Interviewer: What surface does the binder cover?

Designer: A mostly helical face of a DUF2019 domain-containing protein from Bacillaceae, with both hydrophobic and polar side chains. The binder is a nanobody, and numbering runs sequentially along each chain. All structures and binding effects here are computed and would need experimental confirmation.

Interviewer: The target sequence is: MQKDTSKLIDEFIKNAVVQGEATLEGNYKKGNNAANKLIKIIDNMKRDINLAEKMIDKLIESNEPNVKIWACSVALDIDYKFKEAEQILEHITNSPELGILSLSAEMVLENHKGEKTT

The starting nanobody is: DVQLVESGGGLVNPGGSLRLSCAASGRTSSNDVMGWFRQAPGKEREFVVAILGGGRTHDAVSLEGRFTISRDNAKNTVYLQINSLRPEDTAVYYCASGRPGPGYSPEDIDGYDYWGQGTLVTVSS

Predicted structure:
Amino acid sequence: MQKDTSKLIDEFIKNAVVQGEATLEGNYKKGNNAANKLIKIIDNMKRDINLAEKMIDKLIESNEPNVKIWACSVALDIDYKFKEAEQILEHITNSPELGILSLSAEMVLENHKGEKTT
Amino acid sequence: DVQLVESGGGLVNPGGSLRLSCAASGRTSSNDVMGWFRQAPGKEREFVVAILGGGRTHDAVSLEGRFTISRDNAKNTVYLQINSLRPEDTAVYYCASGRPGPGYSPEDIDGYDYWGQGTLVTVSS
């Protein structure tokens, strides 16, 4: 149980790092392969909110910007630590030195803000 | 669903300028990412420029800032301004829209759900 959560955290981090590096390099096929693996982990998280909250608590403390982007996206989706997740994404959005990852963070924020403006 | 219709293509002289339009209809949102791609004869479709829902833009570095995107939300229309045209800019230009999730770049063709038919730009040699 505890070992399974830690394993999922490690897999999440691995794939988010790969995805972020591939995106910065323009290797979108490699990045999208890693993203698909992340989506499967996230589907598990959304089916088990207790697992999701445990993982998010750890993942949002990561030193890797792209790990935080992915974790914060899940946090917004399930309405867990929503304000903290917004603040993390806003910080990354306003960090142009992060290159295209700052755009990725902005797109995540826009997806959650824009549902009421159509 | 969203329908996208490009217009404004044609024959232009080198060094000239051209403005393409992409009219969007159907279920649209001002939060959609809108992008321009192009496909030259014998080449794969490549990213040109995109505009995010908040108005921030991103262009392909290789195109040296000659391509500018703008959006008029009141008209549901996106524009591509092409300056300093070169013969190698000859291509079919495609408008695209989508809401790519985390991990997708605005440069990534797979992040766009809807595509226009394309409009041809020919730069005389």
């Amino acid at each position: 149980m505890q070992k399974d959560t830690s394993k999922l955290i490690d897999e999440f981090i691995k794939n988010a790092v790969v995805q972020g590096e591939a995106t910065l390099e323009g290797n979108y096929k490699k990045g999208n392969n890693a993203a698909n693996k992340l989506i499967k982990i996230i589907d598990n998280m959304k089916r088990d909110i207790n697992l999701a909250e445990k993982m998010i608590d750890k993942l949002i403390e990561s030193n890797e910007p792209n790990v935080k982007i992915w974790a914060c996206s899940v946090a917004l989706d399930i309405d867990y630590k929503f304000k903290e997740a917004e603040q993390i994404l806003e910080h990354i959005t306003n960090s142009p030195e992060l290159g295209i990852l700052s755009l990725s963070a902005e797109m995540v924020l826009e997806n959650h803000k824009g549902e009421k403006t159509t | 669903d969203v329908q996208l219709v490009e217009s404004g293509g044609g024959l232009v002289n080198p060094g000239g300028s051209l403005r393409l339009s992409c009219a969007a209809s159907g279920r649209t949102s001002s939060n959609d990412v809108m992008g321009w791609f192009r496909q030259a004869p014998g080449k794969e479709r490549e990213f040109v420029v995109a505009i995010l829902g908040g108005g921030r833009t991103h262009d392909a570095v290789s195109l040296e800032g000659r391509f500018t995107i703008s959006r008029d939300n009141a008209k549901n229309t996106v524009y591509l301004q092409i300056n300093s045209l070169r013969p190698e800019d000859t291509a079919v230009y495609y408008c695209a829209s989508g809401r790519p999730g985390p991990g997708y770049s605005p440069e990534d063709i797979d992040g766009y759900d809807y595509w226009g038919q394309g409009t041809l730009v020919t730069v005389s040699s």

Should the CDR3 substitutions G103→W and P106→L be avoided?

Designer: As a pair, yes: predicted binding drops. Originally, the backbone of G103 hydrogen-bonds to target Q19, and P106 rests on target I100 and M107. The variant cannot be placed reliably, perhaps because the loop needs glycine's compactness or proline's rigidity.

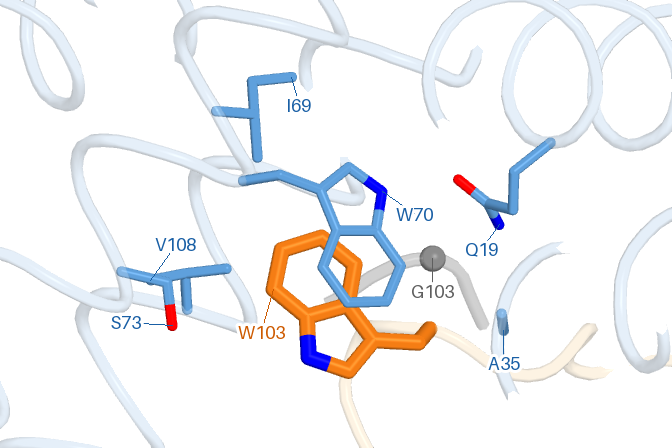
G103→W near target Q19, I69 and W70, with the old side chain gray, the new orange and the target blue. Only one of the repeated predictions is pictured each time, with dashes for its possible hydrogen bonds; the text follows the consensus of the predictions, so the two can differ.

Interviewer: How does a variant with G54→S, T57→L and P102→Y fare?

Designer: Far better in the predictions, so it becomes the working design. In CDR3, P102 lay against target W70, S73 and V108. Tyrosine keeps W70, reaches I39 and I42, and makes a backbone hydrogen bond to S73. Its ring plausibly suits that hydrophobic patch. In CDR2, S54 adds a hydrogen bond to target E106, while position 57 makes no lasting contact. The gain belongs to the three together.

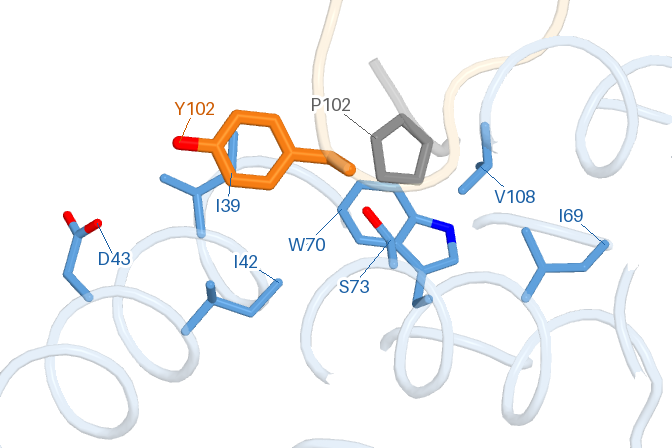
P102→Y beside target I39, I42, W70 and S73.

Interviewer: Explain what R27→H and Y102→P do to binding.

Designer: They greatly impair predicted binding. The pose shifts, and proline returns to its old contacts, giving up target I39 and I42. Since CDR1 position 27 stays off the target either way, losing the tyrosine is the likelier cause.

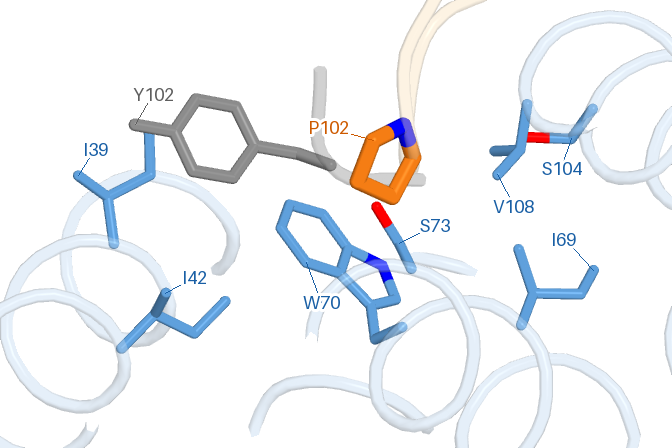
Y102→P beside target I39, I42 and W70.

Interviewer: Do P100→I and Y104→F give better affinity?

Designer: No, predicted affinity is about equal, and the working design stands. Isoleucine loses proline's contact with target M107 and only grazes N111. Phenylalanine keeps tyrosine's contacts with target A35 and W70 and adds I39. The hydroxyl seems dispensable, though opposing effects could cancel.

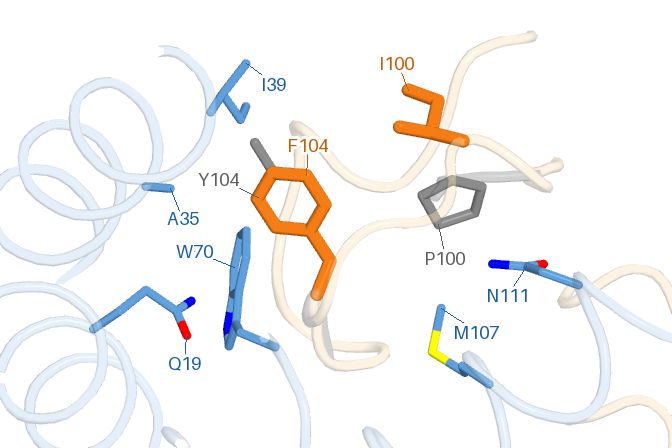
Y104→F and P100→I near target A35, I39, W70 and M107.

Interviewer: Should G103→A with S105→D be avoided?

Designer: Yes, predicted binding falls sharply, with no dependable pose. G103 sits close to target I69, W70 and V108, where even a methyl group may crowd it. S105 lies against target I100, probably a poor neighbor for a charge.

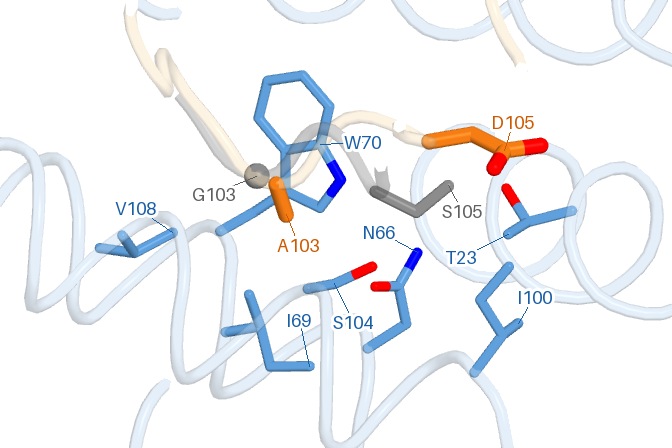
G103→A and S105→D near target I69, W70 and I100.

Interviewer: Briefly, how do Y102→S, Y104→R and S105→P fare?

Designer: Far worse, by prediction, and the placement is uncertain. The tyrosines covered target A35, I39, I42 and W70. Small serine and charged arginine seem poor replacements there, and proline may distort the loop beside target I100.

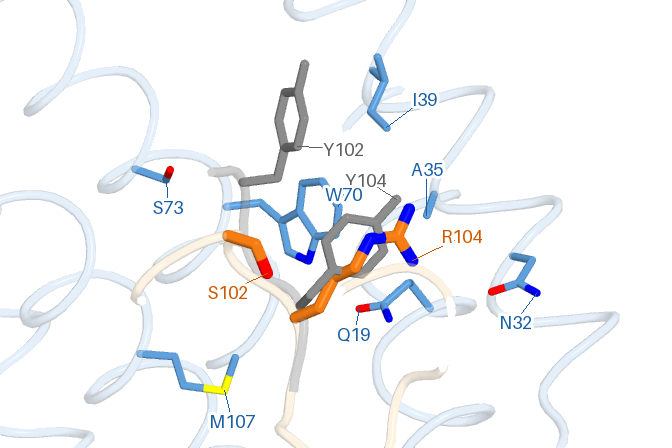
Y102→S and Y104→R, laid onto the earlier pose, near target A35, I39 and W70.

Interviewer: What do S29→T and L52→W do?

Designer: They enhance predicted binding, and both enter the working design. In CDR2, L52 touched target L103, E106 and M107, whereas tryptophan lies along E106 and E110. The binder's V33 and G53 gain backbone hydrogen bonds to target N111 and E110 respectively, while S54 loses its bond to E106. Position 29 has no stable contact, so this rearrangement may explain the gain.

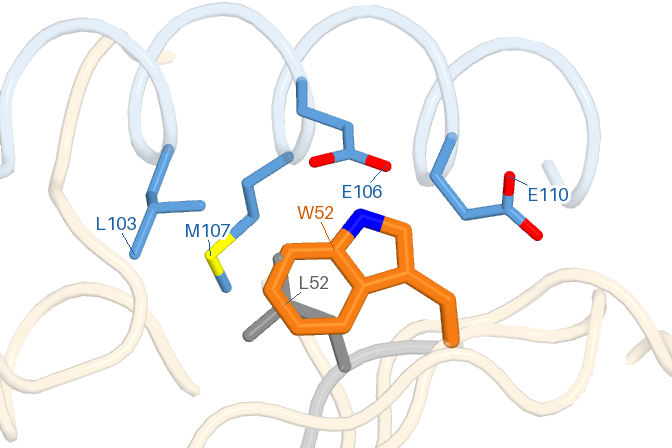
L52→W beside target L103, E106, M107 and E110.

Interviewer: Do P100→L and G103→W improve affinity?

Designer: No, predicted affinity is far poorer, and no clear pose emerges. P100 was resting on target N111. G103 was skirting target I69, W70 and S104, a space that tryptophan probably overfills.

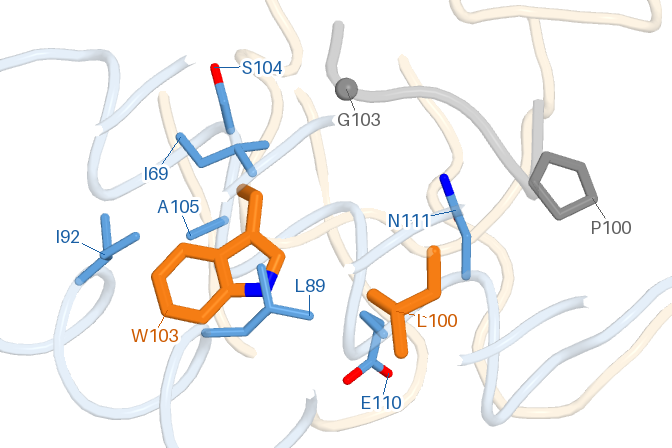
G103→W and P100→L, laid onto the earlier pose, near target I69, S104 and N111.

Interviewer: Should G103→W be avoided when paired with Y114→Q?

Designer: Yes, modelled binding drops steeply, without a trustworthy pose. The binder's Y114 had no regular contact to lose, which points toward bulk at 103, although Y114 could support the loop itself.

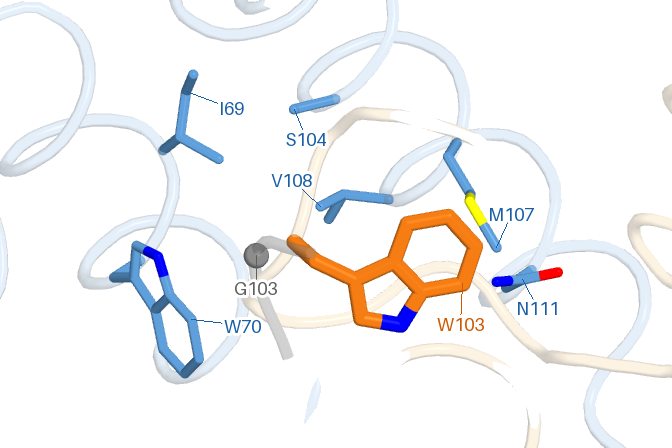
G103→W, laid onto the earlier pose, near target I69, W70 and V108.

Interviewer: How do N31→T, P100→L and G101→E compare with the working design?

Designer: They are predicted to fare far worse. The pose moves, and CDR1 position 31 leaves target K113 and G114. L100 trades target N111 for M107. G101 had a backbone hydrogen bond to target S73, whereas glutamate merely brushes N111, so this turn may need glycine.

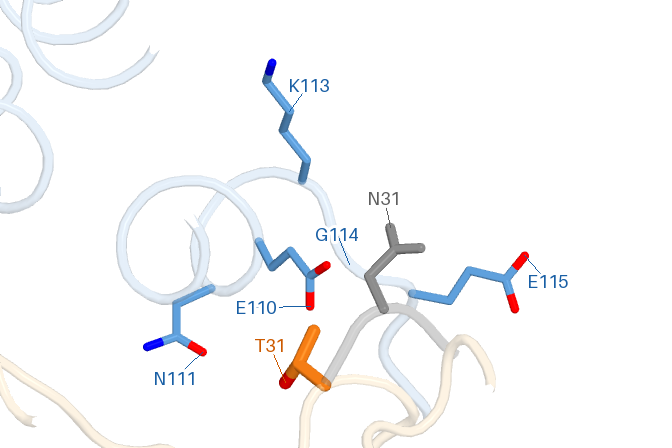
N31→T near target N111, K113 and G114.

Interviewer: Explain the effect of P100→L, G103→W and P106→L.

Designer: They severely impair predicted binding and leave the pose unresolved. P100 touched target N111, and P106 touched L103 and M107. Replacing both may loosen CDR3, while tryptophan again fills glycine's narrow space.

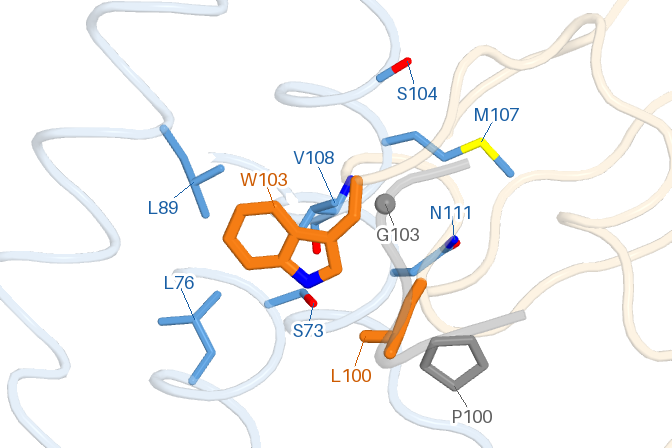
G103→W and P100→L, laid onto the earlier pose, near target S104, M107 and N111.

Interviewer: Is affinity better with V33→T, S54→D and G101→E?

Designer: No, it is expected to be far poorer. The binder shifts, and T33 keeps only a slight touch on target M107, losing valine's contacts with E110 and N111. D54 brings a negative charge near target E110, probably repelling it. Position 101 again loses its bond to target S73.

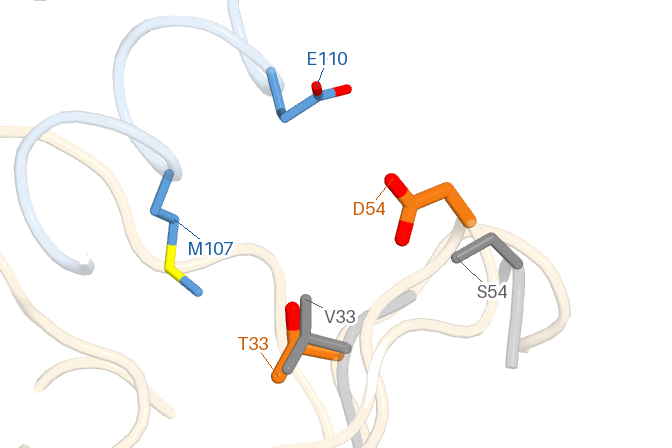
V33→T and S54→D near target M107 and E110, with the old binder laid onto the new pose.

Interviewer: Should D32→L with S105→D be avoided?

Designer: Yes, computed binding drops heavily, with no convincing placement. D32 only skimmed target N111 and G114. S105 touched target I100 and made a backbone hydrogen bond to S104, so charge there is again a suspect.

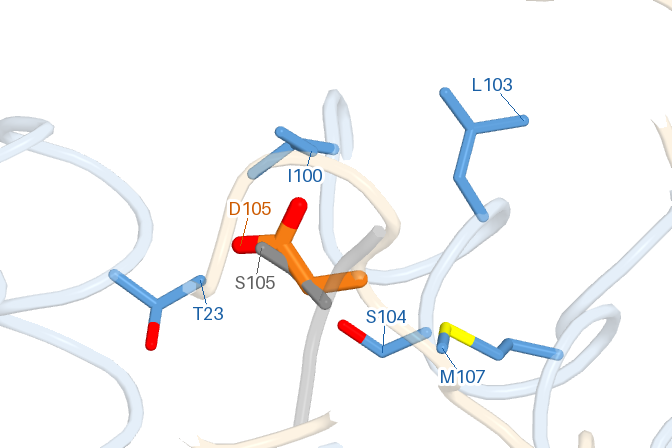
S105→D, laid onto the earlier pose, near target I100 and S104.

Interviewer: How do N31→T, Y102→G and G103→W fare?

Designer: Far worse in the model, which settles on no pose. N31 touched target K113 and G114, and Y102 covered I39 and W70. Moving the aromatic bulk one position along probably uncovers that patch and crowds its neighbor.

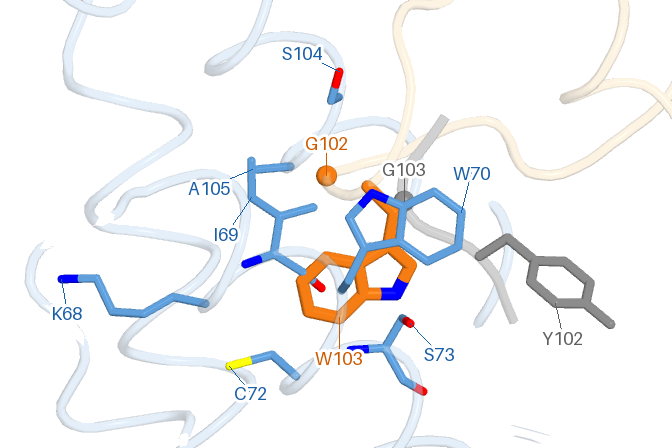
G103→W and Y102→G, laid onto the earlier pose, near target I69, W70 and S73.

Interviewer: What do T29→S, W52→L and G103→R do?

Designer: They badly impair predicted binding, leaving the pose in doubt. The first two restore residues that allowed a pose earlier, so arginine, crowded against target I69 and W70, is the likeliest cause.

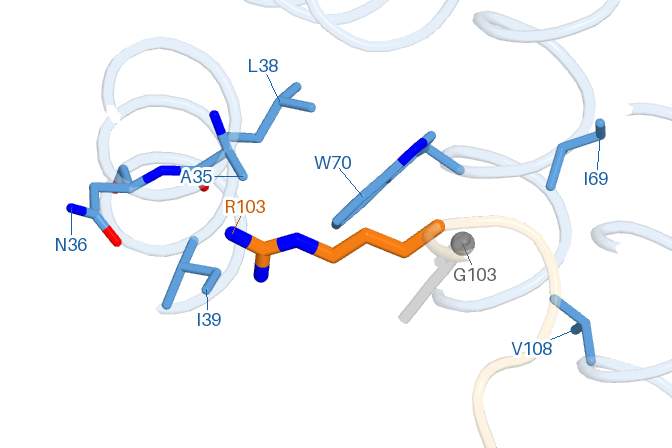
G103→R, laid onto the earlier pose, near target I69, W70 and V108.

Interviewer: Do W52→L and E107→L give better affinity?

Designer: Yes, predicted affinity is better, and both are kept. The pose shifts, L52 regains target L103 and M107, and the binder's S54 and R56 recover hydrogen bonds. In CDR3, E107 touched only target I100, while leucine also reaches T23 and Y28, plausibly a better hydrophobic match. Since the earlier move to W52 also accompanied a gain, leucine at 52 is not necessarily superior by itself.

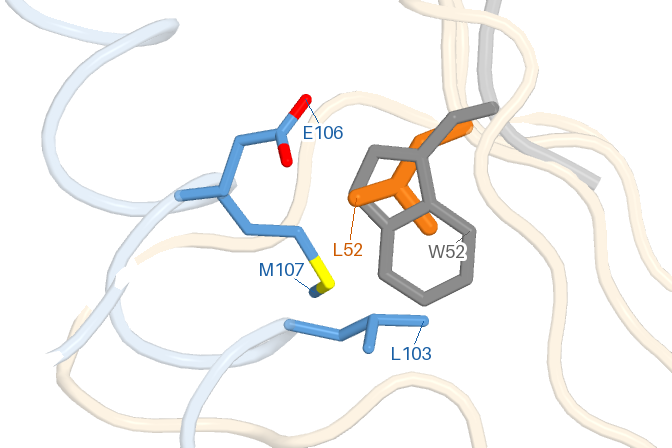
W52→L beside target L103, E106 and M107, with the old binder laid onto the new pose.

Interviewer: Which design is best overall?

Designer: The one carrying S29→T, G54→S, T57→L, P102→Y and E107→L. Its modelled interface is confident, and it is predicted to bind far better than the start.

Its sequence is: DVQLVESGGGLVNPGGSLRLSCAASGRTTSNDVMGWFRQAPGKEREFVVAILGSGRLHDAVSLEGRFTISRDNAKNTVYLQINSLRPEDTAVYYCASGRPGYGYSPLDIDGYDYWGQGTLVTVSS

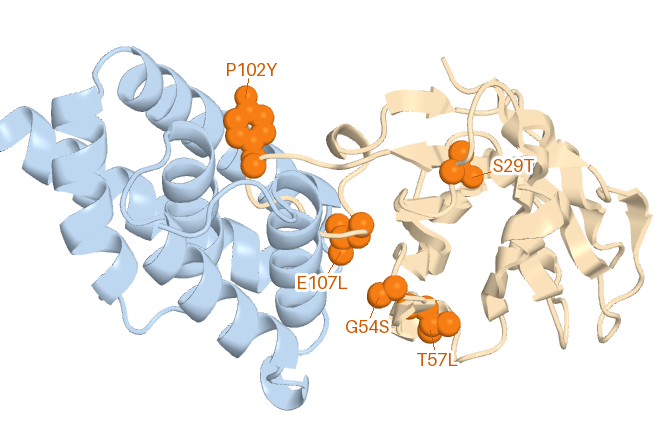
The final complex, with the target pale blue, the binder pale orange and side chains that differ from the start as orange spheres.

Interviewer: What does this target want from a binder?

Designer: The predictions favor hydrophobic cover from CDR3: tyrosine at 102 over target I39, I42 and W70, proline at 106 against I100, L103 and M107, and leucine at 107 against T23, Y28 and I100. Position 104 accepts tyrosine or phenylalanine, and CDR2 position 52 accepts leucine or tryptophan. Around target E106, the favored partners are a hydrogen-bonding serine at 54 and a salt-bridging arginine at 56.

The predictions also favor keeping glycine at 101 and especially 103, and avoiding aspartate at 54 or 105 and small residues at 102. Every step combines substitutions, so these preferences for single positions remain inferences.